# Side-chain replacements in an antibody Fv against a DUF2170 domain-containing protein

Target, a DUF2170 domain-containing protein or one domain of it: MSQTAWTVRTLKAALDDAPGRGADELTARVLEGAEPVLLVTMHWQGDLEIFVSVSDQQIAASTLLWPVDEQKDRHAFNEFLLKAQKLVPLSNFGISAVGERDYYELFGEISTTSPIEEILIELRTLAENAIDAASDLRASFVPAA

Starting antibody Fv: VH: QVQLQESGPGLVKPSETLSLTCTVSGFDVSGSYVHWVRQAPGKGLEWLGVIISSGSTIYNTPFTSRLTISVDTSKNQFSLKLSSVTAADTAVYYCARQRILALKHWGQGTLVTVSS VL: EIVLTQSPDFQSVTPKEKVTITCRASQSVGSFFHWYQQKPDQSPKLLIKHATTLDSGIPSRFSGSGSGTDFTLTINSLEAEDAATYYCQQSLSHPITFGQGTKLEIK

Predicted structure:
């Protein structure tokens, strides 16, 4: 039983040609480096950028939200996110270091053998959830004591 | 634009199965949590259950033996079946889409009357 | 199951008055708590999410406060269109539960 696992480059090609996606829905390009990363720009969700990495068994998709150091009442807010994330479909909250700053992120992980249709669902859902998180949670959360 | 609309028969006989559909547009059905909530005439809101993105369902305890919630992605439809109905199941039935923990988008509701 | 108890069940109100509705949870729900407005013959409408955050398009005369077990919805200057039934709801654990409702009518 052999499954062809995605690489960043084969995933880009599959996203470019995916059946059922809108012609102008997204753009995908490879960012070269020590390990290549796919940058997916979701044009129907405000040009939101999703960084996609591929390892032997896992595709990880991540988008940055806002810096942790800008968040009021950080400890209460972080606990809220940890409790809430199971209720957000196909997405998880996390913190990722970017240079010398930590950022809140929204991310998802799927198998490298997943059909392209499932990868598209993940990308779309992650983008919608990220926009909603930024609008609903960033500026107006006032934690309980 | 997100829209949800419930439909089904307005009258169901006791002991039969109530069957409703929720037709949706403006969002990805497969990546969404959709809830069913009902309201008996003159009464409050009662949560029935949710279908989550994996297709798994969680039902309110009194309904676990009688309730089935499902999704048909090819038709953009969620479905509710409630078996062995009685007059106590007379209510307006709503479907609602969850966004970041809150029930943001609601259908118009459909009244189902259980009567001989 | 987390029981939400609203107070009052019914209130007759005068325009321009400040109105408060309370909701008490049988156990702490943190900020996993929301308010809905339901006008006659309409579906519920999300009003306040996460205890204190107004949903998009909701007038600023509405505000929510509280955390844990005790929550308050305030309408600072009531308008005639605010005549409705108001429901609280917790989202901490399944089953999701609603309060019994508070009906506001205009005097």
């Amino acid at each position: 039983m052999s499954q062809t696992a995605w690489t960043v480059r084969t995933l880009k090609a599959a996203l470019d040609d995916a059946p059922g996606r809108g012609a102008d829905e997204l753009t995908a390009r490879v960012l070269e480096g020590a390990e290549p990363v796919l940058l997916v720009t979701m044009h129907w969700q405000g040009d939101l950028e999703i960084f996609v990495s591929v390892s032997d068994q896992q595709i990880a998709a991540s988008t940055l939200l806002w810096p942790v150091d800008e968040q009021k009442d950080r400890h209460a807010f972080n606990e809220f996110l940890l409790k809430a994330q199971k209720l957000v479909p196909l997405s998880n909250f996390g913190i990722s270091a970017v240079g010398e700053r930590d950022y809140y992120e929204l991310f998802g992980e799927i198998s490298t053998t997943s059909p392209i249709e499932e990868i598209l669902i993940e990308l779309r859902t992650l983008a919608e959830n990220a926009i909603d998180a930024a609008s609903d949670l960033r500026a107006s959360f006032v934690p309980a004591a | 634009q997100v829209q949800l609309q419930e439909s089904g028969p307005g009258l169901v006989k006791p002991s039969e199965t109530l069957s409703l559909t929720c037709t949706v547009s403006g969002f990805d059905v497969s990546g969404s949590y959709v809830h069913w909530v009902r309201q008996a005439p003159g009464k409050g809101l009662e949560w029935l259950g949710v279908i989550i993105s994996s297709g798994s369902t969680i039902y309110n305890t009194p309904f676990t033996s009688r309730l089935t919630i499902s999704v048909d992605t090819s038709k953009n439809q969620f479905s509710l079946k409630l078996s062995s109905v009685t007059a106590a199941d007379t209510a307006v039935y709503y479907c609602a889409r969850q966004r970041i923990l809150a029930l943001k988008h609601w259908g118009q509701g459909t009244l189902v009357t259980v009567s001989s | 199951e987390i029981v939400l108890t609203q107070s009052p069940d019914f209130q007759s109100v005068t325009p321009k008055e400040k109105v408060t509705i309370t909701c008490r949870a049988s156990q702490s729900v943190g900020s996993f708590f929301h308010w809905y407005q339901q006008k006659p013959d309409q579906s519920p409408k999300l009003l306040i999410k996460h205890a204190t955050t107004l949903d998009s398009g909701i007038p600023s005369r509405f505000s929510g406060s509280g955390s844990g077990t005790d929550f308050t919805l305030t309408i600072n200057s009531l308008e005639a269109e605010d005549a409705a039934t108001y429901y609280c709801q917790q989202s901490l654990s399944h089953p999701i539960t609603f309060g019994q409702g508070t009906k506001l009518e205009i005097k």

The site is largely helical. One target segment, Phe80 to Leu90, runs from a helix into a loop and is rich in nonpolar side chains. Another, Ile121 to Phe141, includes a helix bearing acidic Glu128, Asp132 and Asp136, followed by a loop.

Binder residues are labelled heavy-chain or light-chain and numbered sequentially along each chain, without an antibody numbering scheme. Each step makes one replacement in the reference, the best design so far. All structures and outcomes here are computed predictions about the interface, not measurements.

## 1. Methionine in place of heavy-chain Gly31

Gly31, in CDR-H1, grazes target Pro89, Leu90, Ile121 and Thr125. Against the reference, methionine is predicted to leave the Fv a poorer binder. The variant cannot be placed reliably on the target, so its contacts are unknown. Glycine has no side chain, and there may be too little room here for a long one.

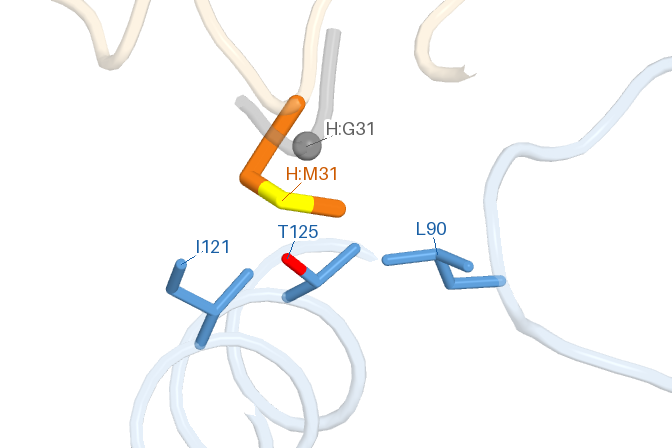
Methionine (orange) in place of heavy-chain Gly31 (gray), with target Leu90, Ile121 and Thr125 in blue. In every panel, a dashed line is a polar contact in that particular model; only those that persist from model to model count as bonds in the text.

## 2. Valine in place of heavy-chain Arg97

Arg97, at the base of CDR-H3, forms a salt bridge with target Glu128. The modelled interaction of the valine variant loses strength against the reference. Its bound structure is uncertain. Valine cannot pair with an acid, but that need not be the cause: its branched, nonpolar side chain may simply suit this part of the loop poorly.

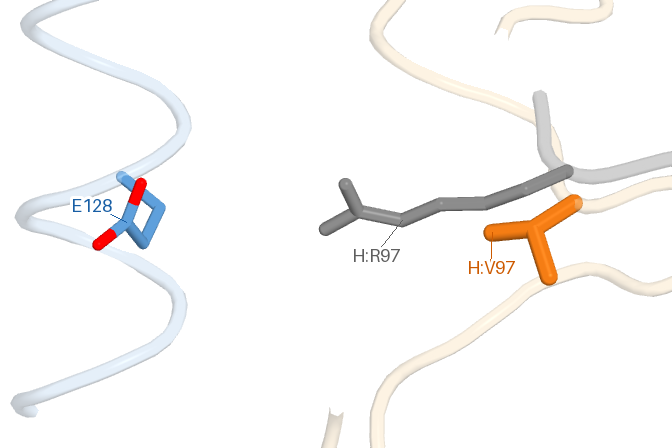
Valine in place of heavy-chain Arg97, with target Glu128.

## 3. Histidine in place of light-chain Lys49

This framework lysine lies against target Asp136 and makes a salt bridge to it. Histidine makes predicted binding weaker. No dependable structure emerges, but histidine is shorter and mostly uncharged at neutral pH, so it is probably a poorer partner for the aspartate.

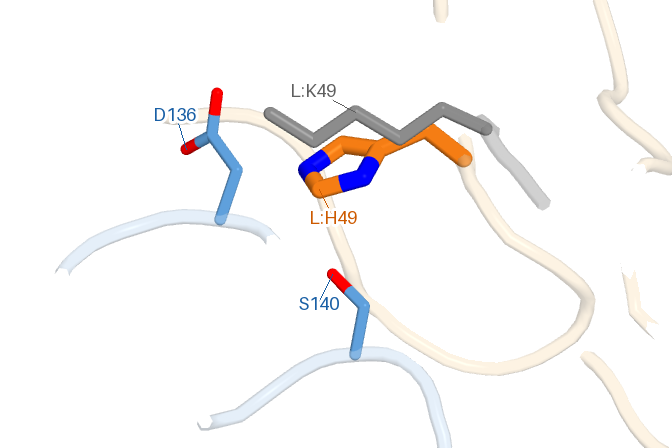
Histidine in place of light-chain Lys49, with target Asp136 and Ser140.

## 4. Histidine in place of heavy-chain Arg97

The reference still has Arg97 paired with target Glu128. In the prediction, the histidine mutant looks like a step backward. Its position on the target is unresolved, leaving no contacts to explain the result. The rigid ring, like valine's branch, may fit awkwardly where arginine is slender and flexible.

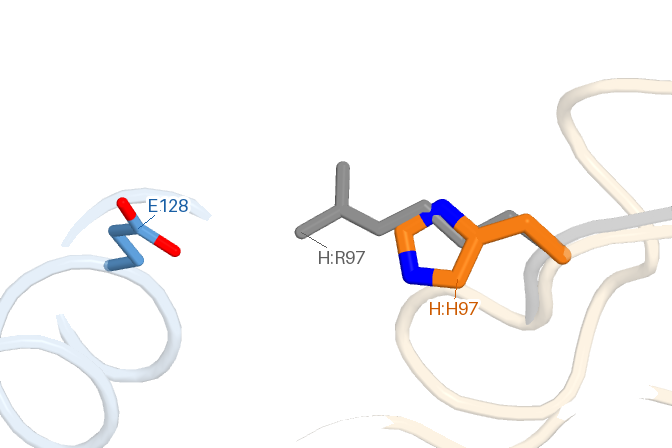
Histidine in place of heavy-chain Arg97, with target Glu128.

## 5. Tyrosine in place of heavy-chain Ser53

Ser53, in CDR-H2, rests against target Leu90. Tyrosine here, when compared with the reference, produces roughly equivalent computed binding, and serine stays. The tyrosine also meets Leu90, while heavy-chain Arg99 loses its hydrogen bond to the backbone of target Glu128. The larger side chain finds no new partner, which may be why it adds nothing overall.

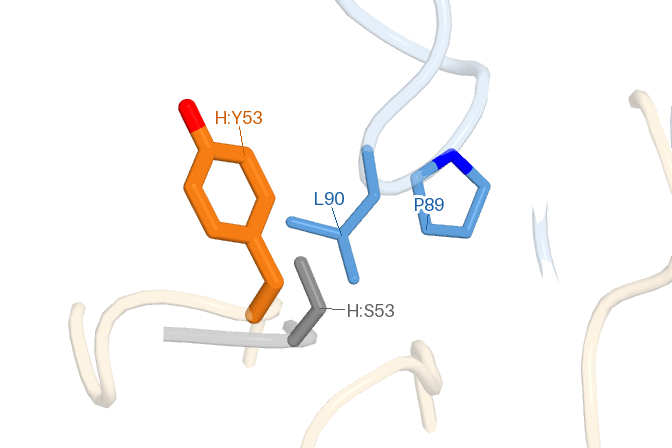
Tyrosine in place of heavy-chain Ser53, with target Pro89 and Leu90.

## 6. Asparagine in place of heavy-chain Ser54

Ser54, also in CDR-H2, has no consistent contact with the target. Against the reference, asparagine is predicted to leave binding essentially unchanged, and it is not adopted. It makes no lasting contact either. Exchanging small polar residues out of the target's reach presumably matters little.

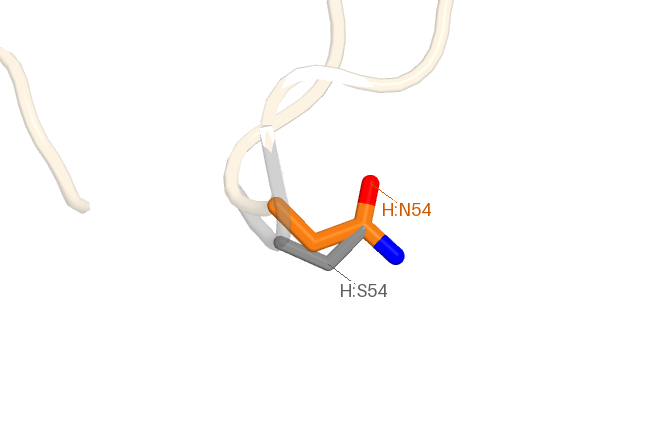
Asparagine in place of heavy-chain Ser54, with no target residue near enough to draw.

## 7. Aspartate in place of heavy-chain Arg99

Arg99, in CDR-H3, forms a salt bridge with target Asp132 and hydrogen-bonds to target Asn129 and the backbone of Glu128. The aspartate variant's computed interaction loses strength against the reference. The complex cannot be modelled with confidence. A likely reason is that aspartate lacks arginine's reach and hydrogen-bond donors, and brings negative charge toward an acidic helix.

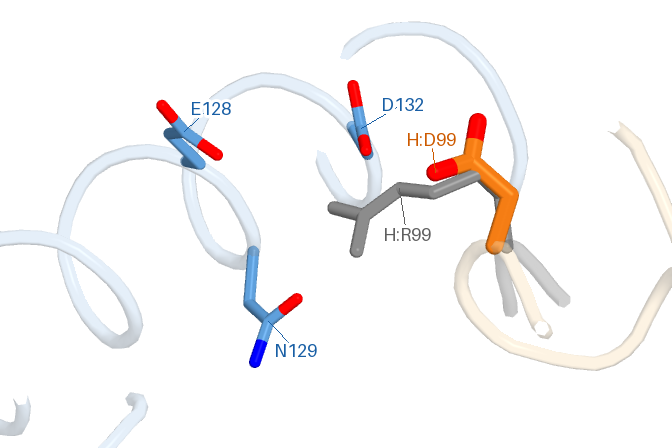
Aspartate in place of heavy-chain Arg99, with target Glu128, Asn129 and Asp132.

## 8. Asparagine in place of heavy-chain Arg97

A neutral amide replaces the arginine that pairs with target Glu128. Asparagine makes predicted binding no different to speak of, and the reference keeps arginine. The variant's placement is uncertain, so contacts cannot explain the tie. It does suggest that the salt bridge is dispensable, and that valine and histidine suffer for another reason, perhaps shape.

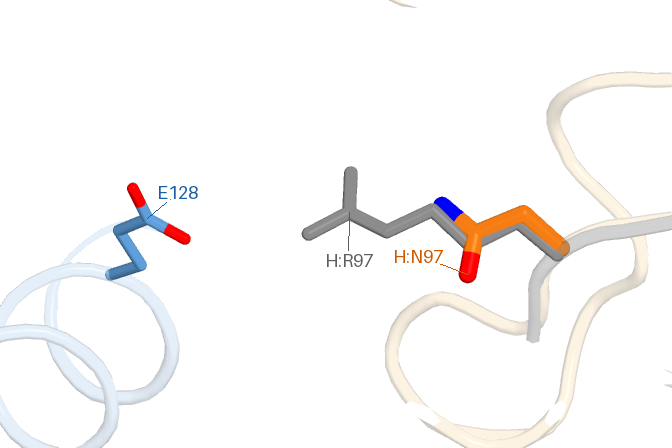
Asparagine in place of heavy-chain Arg97, with target Glu128.

## 9. Isoleucine in place of heavy-chain Gly31

Gly31 still sits just within reach of target Pro89, Leu90, Ile121 and Thr125. As modelled, the isoleucine mutant looks like a setback. It yields no trustworthy bound arrangement. Both methionine and isoleucine fare poorly despite the mostly nonpolar surroundings, which points to limited space or to a loop conformation that needs glycine.

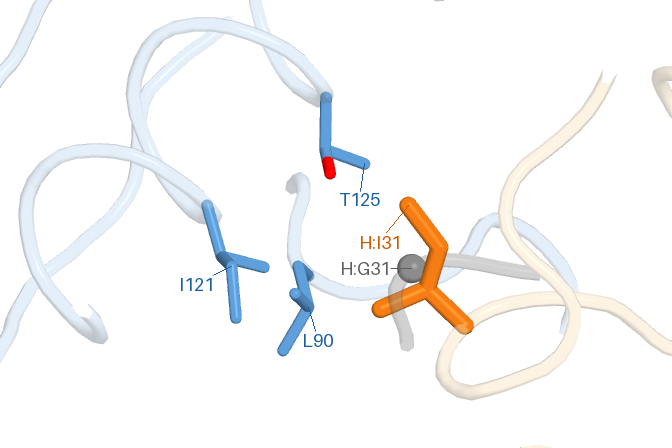
Isoleucine in place of heavy-chain Gly31, with target Leu90, Ile121 and Thr125.

## 10. Phenylalanine in place of light-chain His94

His94, in CDR-L3, makes only glancing contact with target Leu87. Phenylalanine here, when compared with the reference, produces tighter predicted binding, and this variant becomes the reference. The new ring settles against Leu87. A wholly nonpolar ring probably covers the leucine better than polar histidine does, extending the contact already supplied by heavy-chain Tyr33 and Leu101.

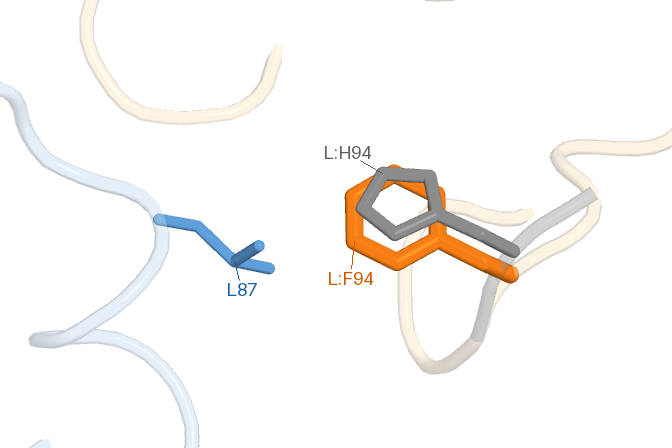
Phenylalanine in place of light-chain His94, with target Leu87.

## 11. Tyrosine in place of heavy-chain Ile100

Ile100, in CDR-H3, nestles among target Val88, Asp132 and Leu137, where the two segments of the site meet. Against the reference, tyrosine is predicted to leave the Fv a far poorer binder. No reliable complex is available to inspect. The long, rigid side chain may overfill this recess or bury its hydroxyl without a partner.

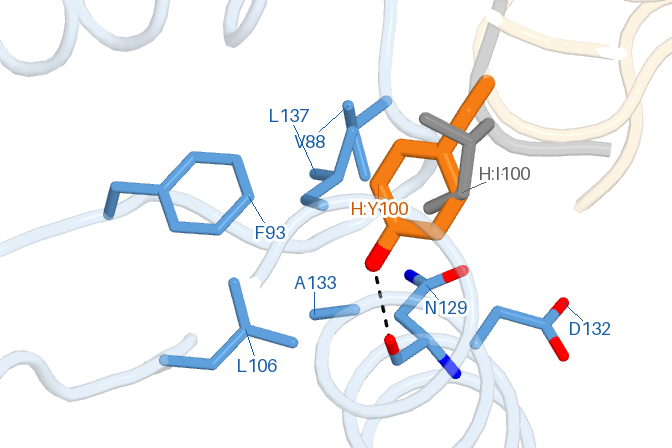
Tyrosine in place of heavy-chain Ile100, with target residues including Val88, Asp132, Ala133 and Leu137.

## 12. Lysine in place of light-chain Ser31

Ser31, in CDR-L1, brushes target Phe80 and Phe141. The modelled interaction of the lysine variant gains strength over the reference, and the replacement is carried forward alongside light-chain Phe94.

Lysine hydrogen-bonds to the backbone of target Ser140 and lies along Phe141. Reach is the likely advantage: its methylene groups can cover an aromatic ring while its amine finds a carbonyl. The gain comes even though heavy-chain Leu101 loses contact with target Ala84.

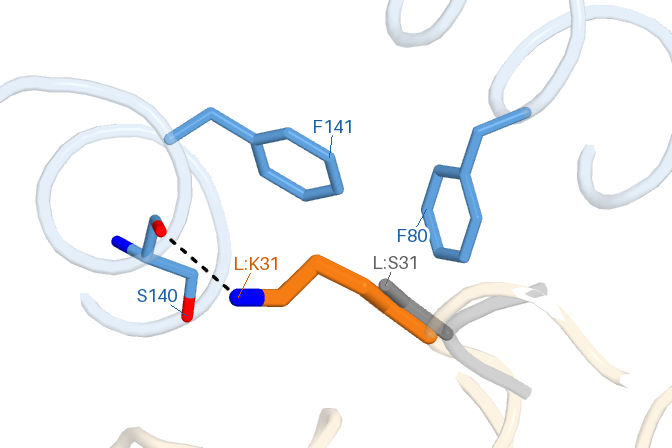
Lysine in place of light-chain Ser31, with target Phe80, Ser140 and Phe141.

## 13. Valine in place of light-chain Thr53

Thr53, in CDR-L2, hydrogen-bonds to the backbone of target Asp136. Valine makes computed binding weaker, so threonine stays. The valine leans on target Ser140, and the hydrogen bond is gone. Because the two side chains are nearly identical in shape, the loss most likely comes from trading a hydroxyl for a methyl group.

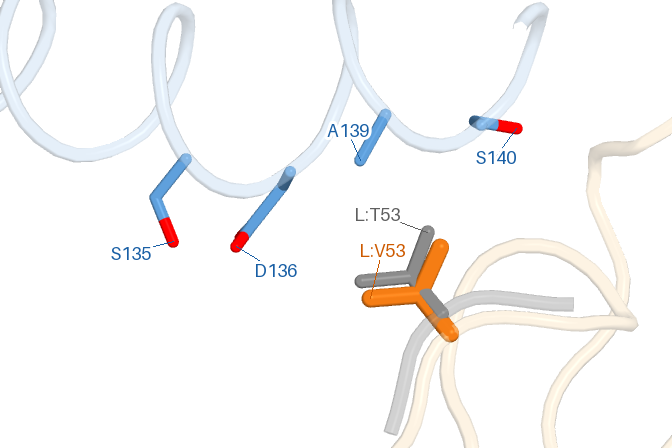
Valine in place of light-chain Thr53, with target Ser135, Asp136, Ala139 and Ser140.

## 14. Glycine in place of heavy-chain Ser30

Ser30, in CDR-H1, sits against target Ile121. In the prediction, the glycine mutant looks like a wash, and the reference stands. Glycine only skims target Leu90 and Ile121. Since thinning this contact has no clear cost, the serine side chain probably contributes little.

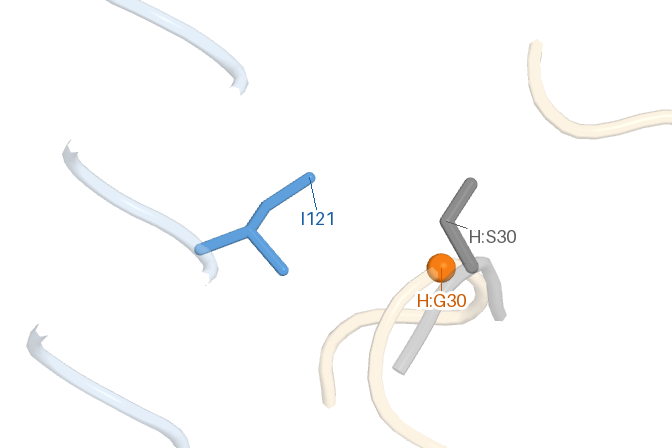
Glycine in place of heavy-chain Ser30, with target Ile121.

## 15. Tyrosine in place of heavy-chain Arg99

In the current reference, Arg99 lies along target Glu128, forms salt bridges with it and Asp132, and hydrogen-bonds to Asn129 and the Glu128 backbone. Tyrosine, when compared with the reference, produces much looser predicted binding. Its contacts cannot be assigned with confidence. Like aspartate, it removes the positive, hydrogen-donating guanidinium group, which plausibly accounts for both losses.

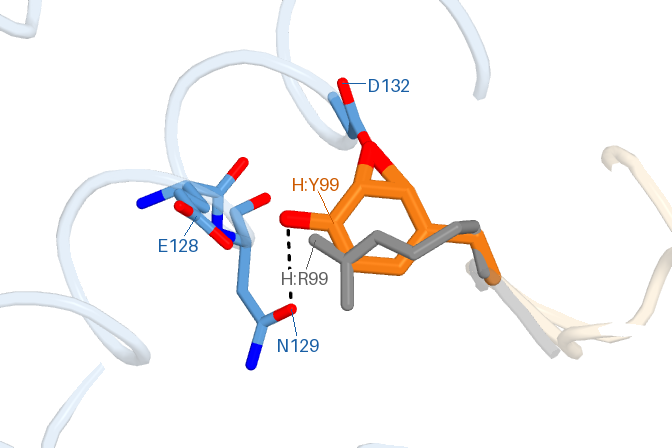
Tyrosine in place of heavy-chain Arg99, with target Glu128, Asn129 and Asp132.

## 16. Leucine in place of heavy-chain Ile100

Ile100 touches target Val88, Asp132 and Leu137, and leucine has the same volume but branches one carbon farther out. Against the reference, leucine is predicted to leave the Fv a better binder, and it is kept.

Leucine holds those contacts and also reaches target Ala133. Heavy-chain Leu101 regains target Ala84, while heavy-chain Tyr33 loses its hydrogen bond to the backbone of target Lys86 and light-chain His50 parts from target Asp136. Taken with tyrosine at this position, the result suggests a snug recess that rewards a better aliphatic shape and resists extra bulk.

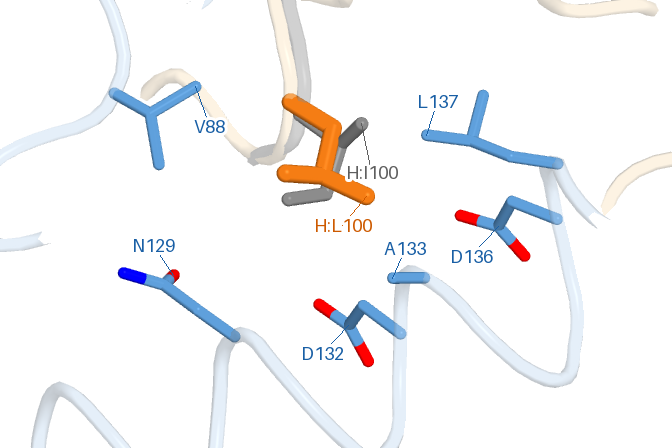
Leucine in place of heavy-chain Ile100, with target Val88, Asn129, Asp132, Ala133, Asp136 and Leu137.

## The resulting design

Best design overall: VH: QVQLQESGPGLVKPSETLSLTCTVSGFDVSGSYVHWVRQAPGKGLEWLGVIISSGSTIYNTPFTSRLTISVDTSKNQFSLKLSSVTAADTAVYYCARQRLLALKHWGQGTLVTVSS VL: EIVLTQSPDFQSVTPKEKVTITCRASQSVGKFFHWYQQKPDQSPKLLIKHATTLDSGIPSRFSGSGSGTDFTLTINSLEAEDAATYYCQQSLSFPITFGQGTKLEIK

It carries phenylalanine in place of light-chain His94, lysine in place of light-chain Ser31, and leucine in place of heavy-chain Ile100. It is predicted to bind far better than the starting Fv, and its interface is modelled with confidence.

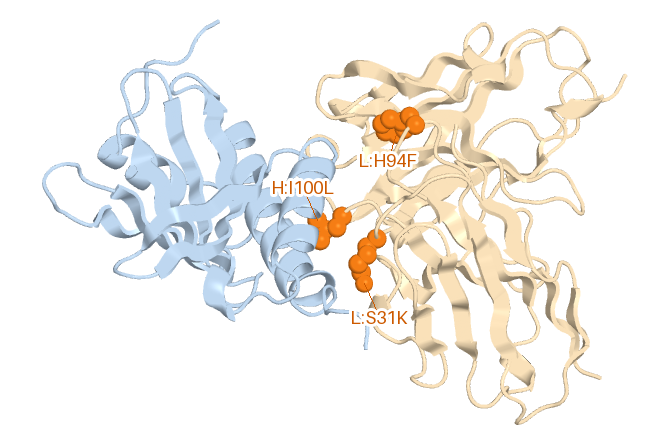
The final complex, with the target pale blue, the binder pale orange and the side chains that differ from the start as orange spheres.

## What this target wants from a binder

On the nonpolar part of the site, the predictions favor closely fitted hydrophobic side chains: heavy-chain Leu100 among target Val88, Ala133 and Leu137, and light-chain Phe94 against target Leu87. Heavy-chain Tyr33 and Leu101 and light-chain Phe32 and His50 also cover this surface, though no replacement tests them.

Along the acidic helix, they favor long, positive side chains, with heavy-chain Arg99 facing target Glu128 and Asp132, and light-chain Lys49 facing target Asp136. Where that helix ends, they favor hydrogen-bond donors able to reach the target backbone, namely light-chain Thr53 and Lys31.

The predictions argue against bulky hydrophobic residues at heavy-chain position 31, tyrosine at heavy-chain 100, aspartate or tyrosine at heavy-chain 99, histidine at light-chain 49, and losing the hydroxyl at light-chain 53. Heavy-chain 97 does better with arginine, or tentatively asparagine, than with valine or histidine. Heavy-chain 30, 53 and 54 appear indifferent to the one replacement tried at each.